# Editing a nanobody against a DUF1330 protein

The target is a DUF1330 domain-containing protein from the bacterial family Micromonosporaceae, and the binder is a nanobody, a single antibody domain.

Target sequence: MTDQEPFRIVAVVEMATGHFEAGGRYEDEVLALLGRHGGQVERRLRTGDGGSEVQILAFESRAGYEAVLTDPARLSLRAALGVAAPTTRVLEVSDVP

Starting nanobody: QVQLQESGGGLVQAGGSLRLSCTTSGRTFSSLLESWFRQAPGEEREFVGAIRSRGGKIYYADSVKGRFTISRDNAKNTFYLQMNSLKTEDTAVYYCAALERKYSGNLLTETYYWGQGTQVTVSS

In silico complex, binder last:
């Protein structure tokens, strides 16, 4: 235990063509799971057409982030979309002094 | 590239048992989540259970806990869904899936691969 900075990521989410609203609802529900894993949304941005999001997320630890990825609720939500599920690229980031 | 093939589906009476198999090929990564999903007619695809490829932690949907068991045989590149005490509401097409996670420097990507599905029908 120390003055460690949070584990912070930038998630770049691309919604499946023809499924922008369903993808957005999926992201709403997954982001709602962050709190039980020590995570929070610092910033959430969406393109005008709704096809992409940029999310800045912070977790108390990497373990919390990894727990979201395997949360059964997230797995079930993603399965419901099937091939319509969004794709996500994740960058681990730090402040630039 | 990861490819998945289900087998073992069929017709079974309520209360019976059935074991599904999913054979994977083309796997080149060590961190893989292997999962079972199902879809009944007119319903959305639902999570059944999963096993992490490393460490073997297993997850189940509440609706199947205590009745279904996931296991893996690494020598055969196969993972299984043992279904016991089957009910008519377990009737569905069952799909296996694999999660590939890749790191490239700071970039983490996540890709799911799906099998074609196998029909399970539970009659009363």
């Amino acid at each position: 235990m120390t003055d460690q900075e949070p584990f912070r990521i930038v998630a770049v989410v691309e919604m499946a063509t023809g499924h922008f609203e369903a993808g957005g609802r999926y992201e709403d529900e997954v982001l709602a799971l962050l709190g039980r894993h020590g995570g929070q949304v610092e910033r959430r941005l969406r393109t005008g057409d709704g096809g992409s999001e940029v999310q800045i997320l912070a977790f108390e630890s990497r373990a919390g982030y990894e727990a979201v990825l395997t949360d059964p609720a997230r797995l079930s939500l993603r399965a419901a979309l099937g091939v319509a599920a969004p794709t996500t690229r994740v960058l681990e980031v730090s402040d630039v002094p | 590239q990861v490819q998945l093939q289900e087998s073992g589906g069929g017709l079974v009476q309520a209360g019976g048992s059935l074991r599904l198999s999913c054979t994977t090929s083309g796997r080149t990564f060590s961190s893989l989540l292997e999962s079972w999903f199902r879809q009944a007619p007119g319903e959305e695809r639902e999570f059944v259970g999963a096993i992490r490829s490393r460490g073997g932690k297993i997850y189940y949907a509440d609706s199947v806990k205590g009745r279904f068991t996931i296991s893996r045989d690494n020598a055969k590149n196969t993972f299984y869904l043992q279904m016991n005490s089957l009910k008519t509401e377990d009737t569905a097409v069952y799909y296996c899936a694999a999660l590939e996670r890749k790191y490239s420097g700071n970039l983490l990507t996540e890709t799911y691969y799906w099998g074609q599905g196998t029909q399970v029908t539970v009659s009363s």

The site spans a helical stretch of the target, from Arg62 to Ala80, and strand residues including Phe7 and Arg89 through Glu92. The nanobody meets it with its framework and its binding loops, CDR1, CDR2 and CDR3. Numbering runs sequentially along each chain, without an antibody scheme, and residues belong to the nanobody unless marked as the target's.

Every structure and binding effect here is a computational prediction, not a measurement. Each design is compared with the parent sequence, the best so far, and its edits carry forward only if it improves on that parent.

## Arg52 to Leu, Asn106 to Ile, Glu110 to Asp

What do these three edits do to predicted affinity? They reduce it.

In the parent, Glu110 in CDR3 forms a salt bridge, a pairing of opposite charges, with target Arg74, while Arg52 and Asn106 only graze the surface. Asp keeps the charge with less reach, but the variant cannot be placed reliably, and no single edit can be blamed.

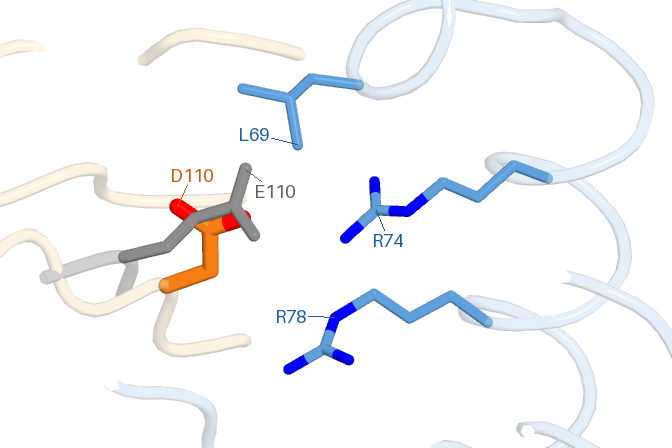
Glu110 to Asp, with the old side chain gray, the new one orange, and target Leu69, Arg74 and Arg78 blue. Here and below, any dashes link polar atoms that lie close in one sampled model; only those that persist from model to model count as bonds in the text.

## Tyr59 to Arg, Leu108 to Trp, Tyr112 to Arg

Up, down or flat: where does this trio send modelled binding? Far down.

Tyr59 normally rests on target Pro72, Leu108 on target Tyr65 and Val90, and Tyr112 on target Arg78. Trp may be too bulky, and Arg112 may repel its target neighbor, but without a dependable structure both are guesses.

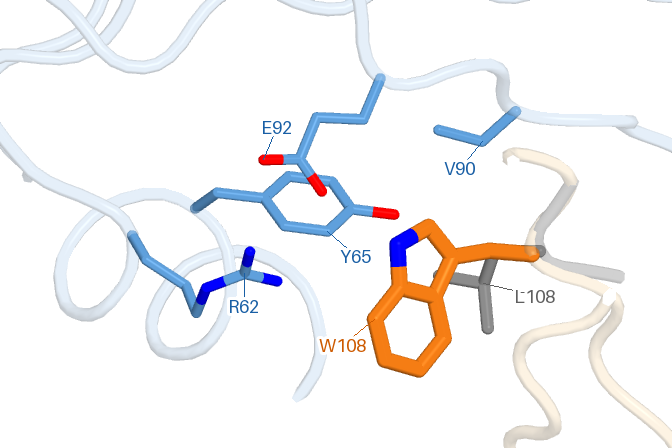
Leu108 to Trp beside target Arg62, Tyr65, Val90 and Glu92.

## Tyr59 to Asn, Tyr103 to His, Tyr112 to Glu

Do these edits undermine what the parent sequence does well? No, the design is predicted to keep pace.

Glu112 still lies against target Arg78 and adds a salt bridge to it. Asn59 lets go of target Pro72, and framework contacts with target Ala79 and Ala80 disappear. Position 103 has no lasting contact either way. Gains and losses may cancel, and the parent stays.

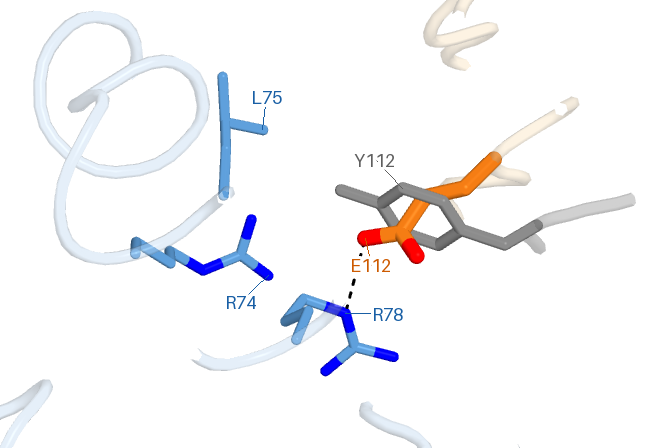
Tyr112 to Glu near target Arg74, Leu75 and Arg78.

## Glu110 to Ser

What does Glu110 to Ser do to affinity? It sharply reduces it in the prediction.

Short, neutral Ser cannot replace the salt bridge to target Arg74, and no convincing complex emerges. As the only edit, it suggests that Glu110 is an important anchor.

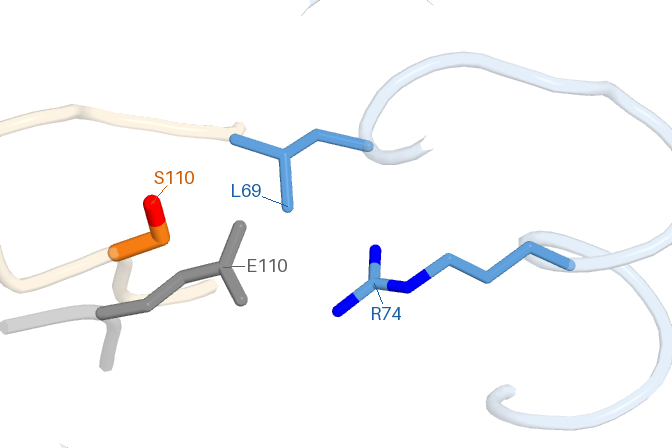
Glu110 to Ser with target Leu69 and Arg74.

## Tyr59 to Phe, Tyr103 to Phe, Glu110 to Asp

Does predicted binding go up, go down or stay flat with these edits? It goes down.

Tyr59, on target Pro72, and the unengaged Tyr103 each lose a hydroxyl, while the acid facing target Arg74 shortens. The resulting geometry is uncertain. Asp110 has now appeared in two setbacks, though never alone.

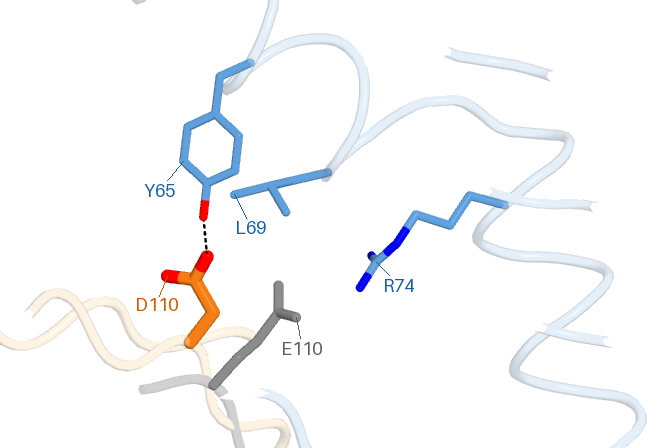
Glu110 to Asp alongside target Tyr65, Leu69 and Arg74.

## Arg52 to Lys, Tyr103 to Ser, Leu107 to Glu

Does this combination weaken the parent's hold? No, computed binding is about level.

Glu107 keeps leucine's contacts with target Arg89 and Leu91 and adds a salt bridge to that arginine. Position 52 still skims target Thr70, and 103 stays unengaged. Leu32 and Leu99 gain contacts while Phe47 loses one. The new charge pair brings no clear net benefit in this company, so the parent stays.

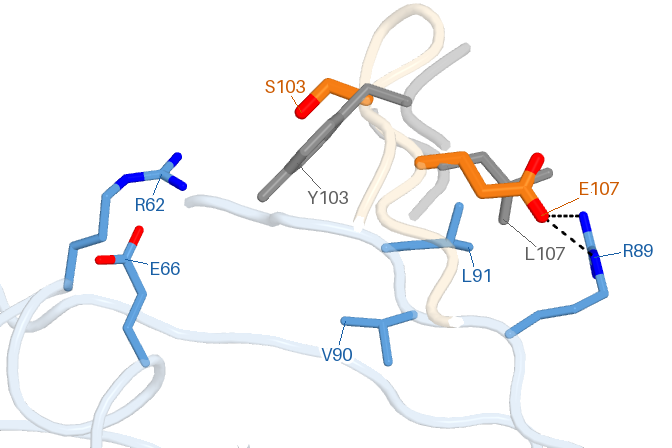
Leu107 to Glu and Tyr103 to Ser, with target Arg62, Glu66, Arg89 and Leu91.

## Asn106 to Tyr, Leu107 to Glu, Leu108 to Phe

What happens to expected affinity when these three neighbors change? It falls.

This part of CDR3 runs along a target strand, where the backbone of Leu108 hydrogen-bonds to that of target Val90. Two new aromatic rings might crowd the pairing, though there is no trustworthy structure to show it.

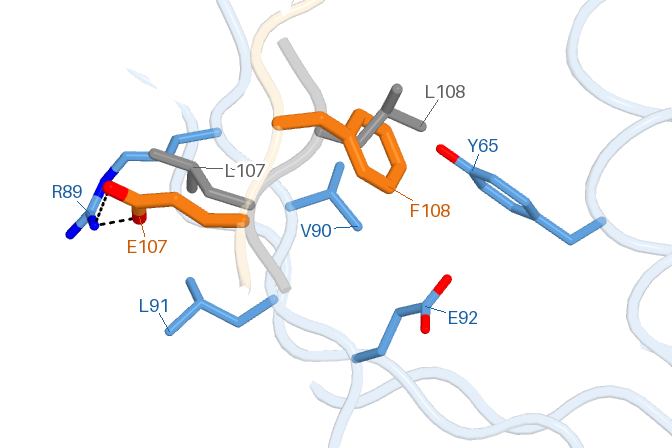
Leu108 to Phe and Leu107 to Glu, near target Tyr65 and Arg89 through Glu92.

## Tyr112 to Gln

Up, down or flat for Tyr112 to Gln? Predicted binding is down.

Tyr112 lies against target Arg78, whereas the Gln variant has no well-defined placement. Gln offers neither tyrosine's broad ring nor glutamate's negative charge, and the arginine may favor a partner with one or the other.

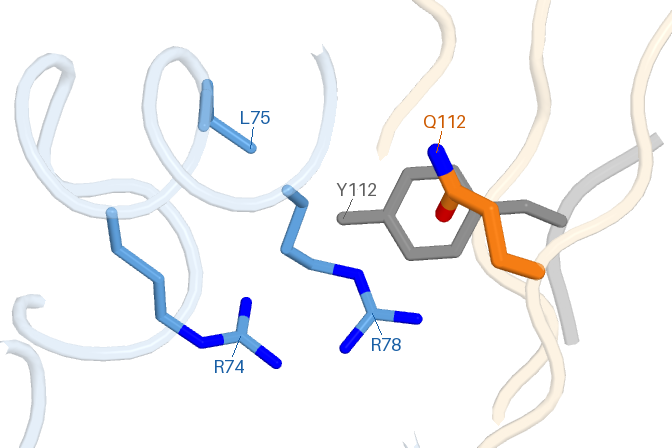
Tyr112 to Gln beside target Arg74, Leu75 and Arg78.

## Asn106 to Gly

Does Asn106 to Gly undermine the parent sequence? Yes, modelled binding weakens.

Asn106 only brushes target Val90, Leu91 and Glu92, and the variant's position is unresolved, so contacts do not explain the loss. Glycine may make the loop too flexible.

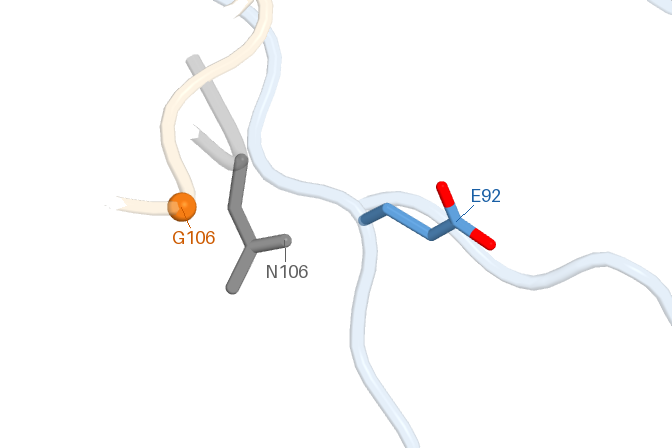
Asn106 to Gly with target Glu92.

## Leu108 to Ile, Tyr112 to Glu

What does this pair do to predicted affinity? It leaves it about the same.

Ile108 preserves the backbone bond and packing with target Val90 but loses target Tyr65. Glu112 again pairs with target Arg78. Leu32 and Arg101 gain contacts as Leu107 and Trp114 each shed one. Both edits appear tolerated together, but neither is kept.

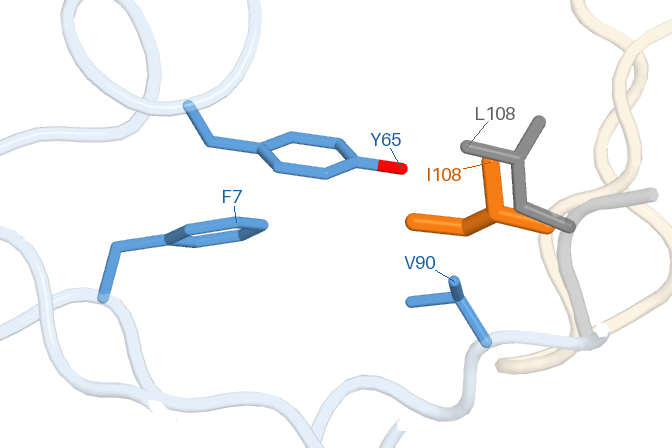
Leu108 to Ile among target Phe7, Tyr65 and Val90.

## Arg101 to Leu

Which way does Arg101 to Leu move computed binding? Up, by a large margin.

Arg101 in CDR3 touches target Leu69, while Leu101 nestles against target Tyr65, Glu66 and Leu69. Leu32 gains target Glu66 and Thr70, and Leu99 gains target Leu69, although Trp114 leaves target Ala79. A compact, nonpolar side chain probably lets a hydrophobic cluster close over this helix without burying a charge. This design becomes the parent sequence.

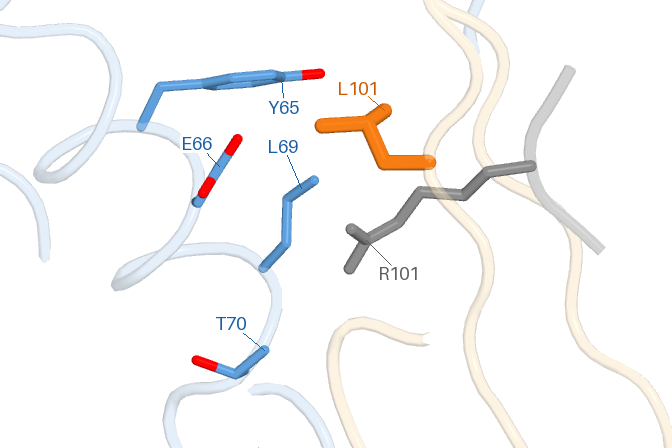
Arg101 to Leu with target Tyr65, Glu66, Leu69 and Thr70.

## Leu99 to Gly

Does Leu99 to Gly undercut the new parent? Yes, severely, according to the prediction.

Gly has no side chain to cover target Leu69 as Leu99 does, and contacts shift across CDR1 and the framework. A gap in the hydrophobic cluster, a looser CDR3 or both could account for the drop.

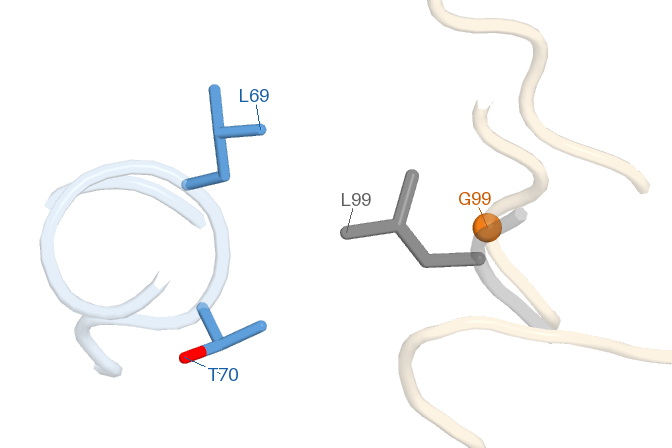
Leu99 to Gly near target Leu69 and Thr70.

## Arg52 to Asn, Leu107 to Glu, Glu110 to Ala

What do these edits do to modelled affinity? They lower it.

Asn52 turns a glancing contact with target Thr70 into a hydrogen bond, and Glu107 bridges to target Arg89. However, Ala110 gives up the bridge to target Arg74, and Tyr112 loses target Arg78. Given the Ser110 result, removing Glu110 is the likeliest cause.

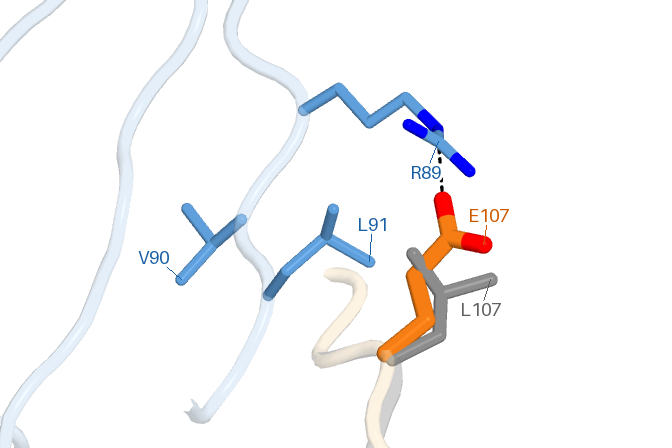
Leu107 to Glu beside target Arg89, Val90 and Leu91.

## Leu32 to His

Is binding up, down or flat after Leu32 to His? The prediction is steeply down.

Leu32 in CDR1 sits against target Glu66 and Thr70, which the more polar His hardly reaches. Leu99 also loses target Leu69, and Leu101 loses target Tyr65, suggesting that these leucines support one another.

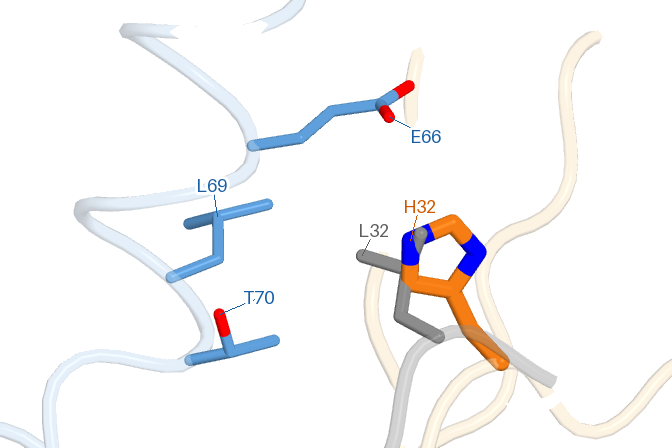
Leu32 to His with target Glu66, Leu69 and Thr70.

## Arg54 to Lys, Tyr103 to Lys, Leu107 to Glu

Does this set undermine the parent's predicted binding? No, it builds on it.

Lys54 retains arginine's salt bridge to target Glu66. In this parent, Tyr103 touches target Arg62 and hydrogen-bonds to target Glu66; Lys103 instead pairs with target Glu92. Glu107 adds its bridge to target Arg89, and Leu108 trades target Tyr65 and Glu92 for target Phe7.

Matching both charges on the strand plausibly helps, though no edit is isolated. All three enter the parent sequence.

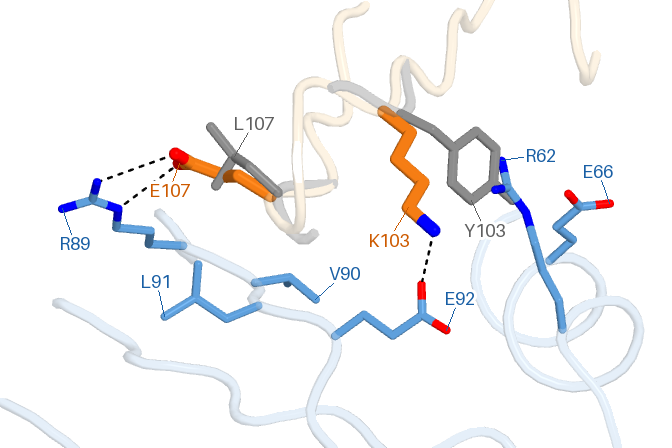
Leu107 to Glu and Tyr103 to Lys, with target Arg62, Glu66, Arg89 and Glu92.

## Leu101 to Glu, Asn106 to Lys

How does expected affinity respond to these two edits? It drops sharply.

Glu101 hydrogen-bonds to target Tyr65, but gives up target Leu69 and brings a negative charge close to target Glu66. Lys106 loses the backbone bond that Asn106 now makes with target Glu92, and Leu32 loses contacts too. Repulsion and disrupted packing probably outweigh new contacts at Tyr112.

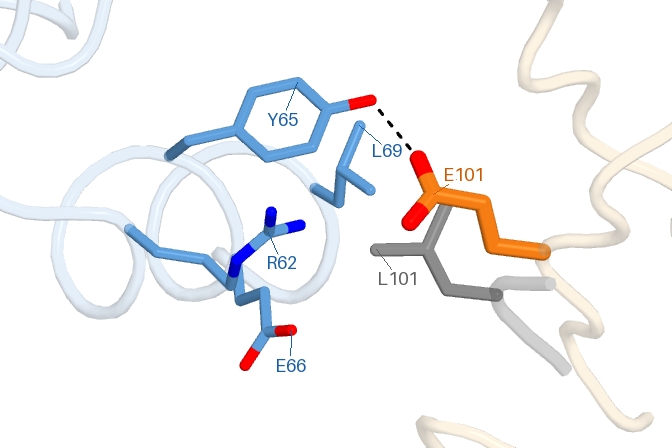
Leu101 to Glu among target Arg62, Tyr65, Glu66 and Leu69.

## Leu32 to Phe, Tyr59 to Trp, Leu101 to Glu

Up, down or flat with this combination? Far down, in computed binding.

Larger rings replace Leu32, on target Glu66, Leu69 and Thr70, and Tyr59, on target Pro72. No reliable bound arrangement is found. Glu101 is again a suspect, but crowding may contribute.

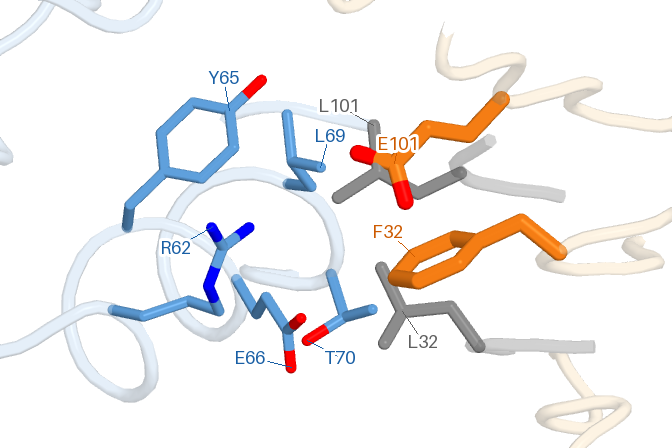
Leu32 to Phe and Leu101 to Glu, near target Tyr65, Glu66, Leu69 and Thr70.

## Ser31 to Ile, Asn106 to Ser

Do these edits erode what the parent does well? No, they improve its predicted binding.

Position 31 has no consistent contact before or after, and Ser106 keeps the backbone bond to target Glu92. Elsewhere, Tyr112 gains a hydrogen bond to target Arg74 and packing against target Arg78, while Lys54 loses its salt bridge and Arg52 and Leu108 each lose a contact. These shifts do not clearly explain the gain. Both edits carry forward.

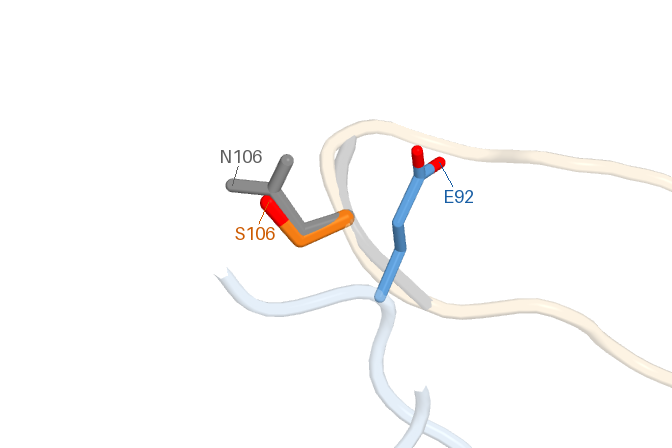
Asn106 to Ser beside target Glu92.

## Leu101 to Asn, Glu107 to Gln, Glu110 to Asp

What do these three do to modelled affinity? They greatly reduce it.

Asn101 keeps target Leu69 but loses target Tyr65, and neutral Gln107 loses target Arg89. Asp110 still bridges to target Arg74 and also touches target Leu69, so the shorter acid can reach. The lost contacts point toward positions 101 and 107, without separating their effects.

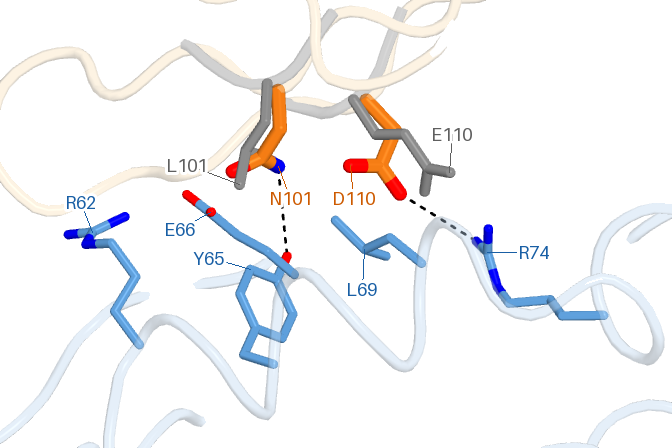
Leu101 to Asn and Glu110 to Asp, with target Tyr65, Glu66, Leu69 and Arg74.

## The resulting nanobody

The best design combines Ser31 to Ile, Arg54 to Lys, Arg101 to Leu, Tyr103 to Lys, Asn106 to Ser and Leu107 to Glu. It is predicted to bind far better than the start, with a confidently modelled interface.

Final sequence: QVQLQESGGGLVQAGGSLRLSCTTSGRTFSILLESWFRQAPGEEREFVGAIRSKGGKIYYADSVKGRFTISRDNAKNTFYLQMNSLKTEDTAVYYCAALELKKSGSELTETYYWGQGTQVTVSS

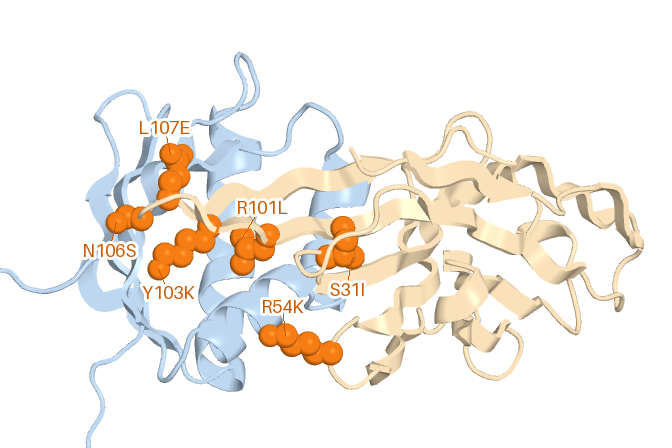
The final complex, with the target pale blue, the nanobody pale orange and side chains that differ from the start as orange spheres.

## What this target wants from a binder

The predictions favor leucines at 32, 99 and 101, covering the target helix around Tyr65, Leu69 and Thr70. Each is supported by a single edit with a large effect. Leu33, Phe37, Phe47 and Tyr59 extend the packing over target Pro72, Leu75 and Ala79.

Around that core, they favor complementary charges: Glu110 for target Arg74 and, on less direct evidence, Glu107 for target Arg89 and Lys103 for target Glu92. Tyr112 suits target Arg78, with Glu apparently tolerated. Ser106 and Leu108 hold the target strand through backbone hydrogen bonds.

The predictions disfavor charged or polar residues at 101, His at 32, Gly at 99 or 106, Gln at 112 and loss of the acid at 110. Aromatic rings at 108 also look risky, though they appear only alongside other edits. Above all, they favor adding charge pairs while keeping the leucine cluster and the Glu110 anchor intact.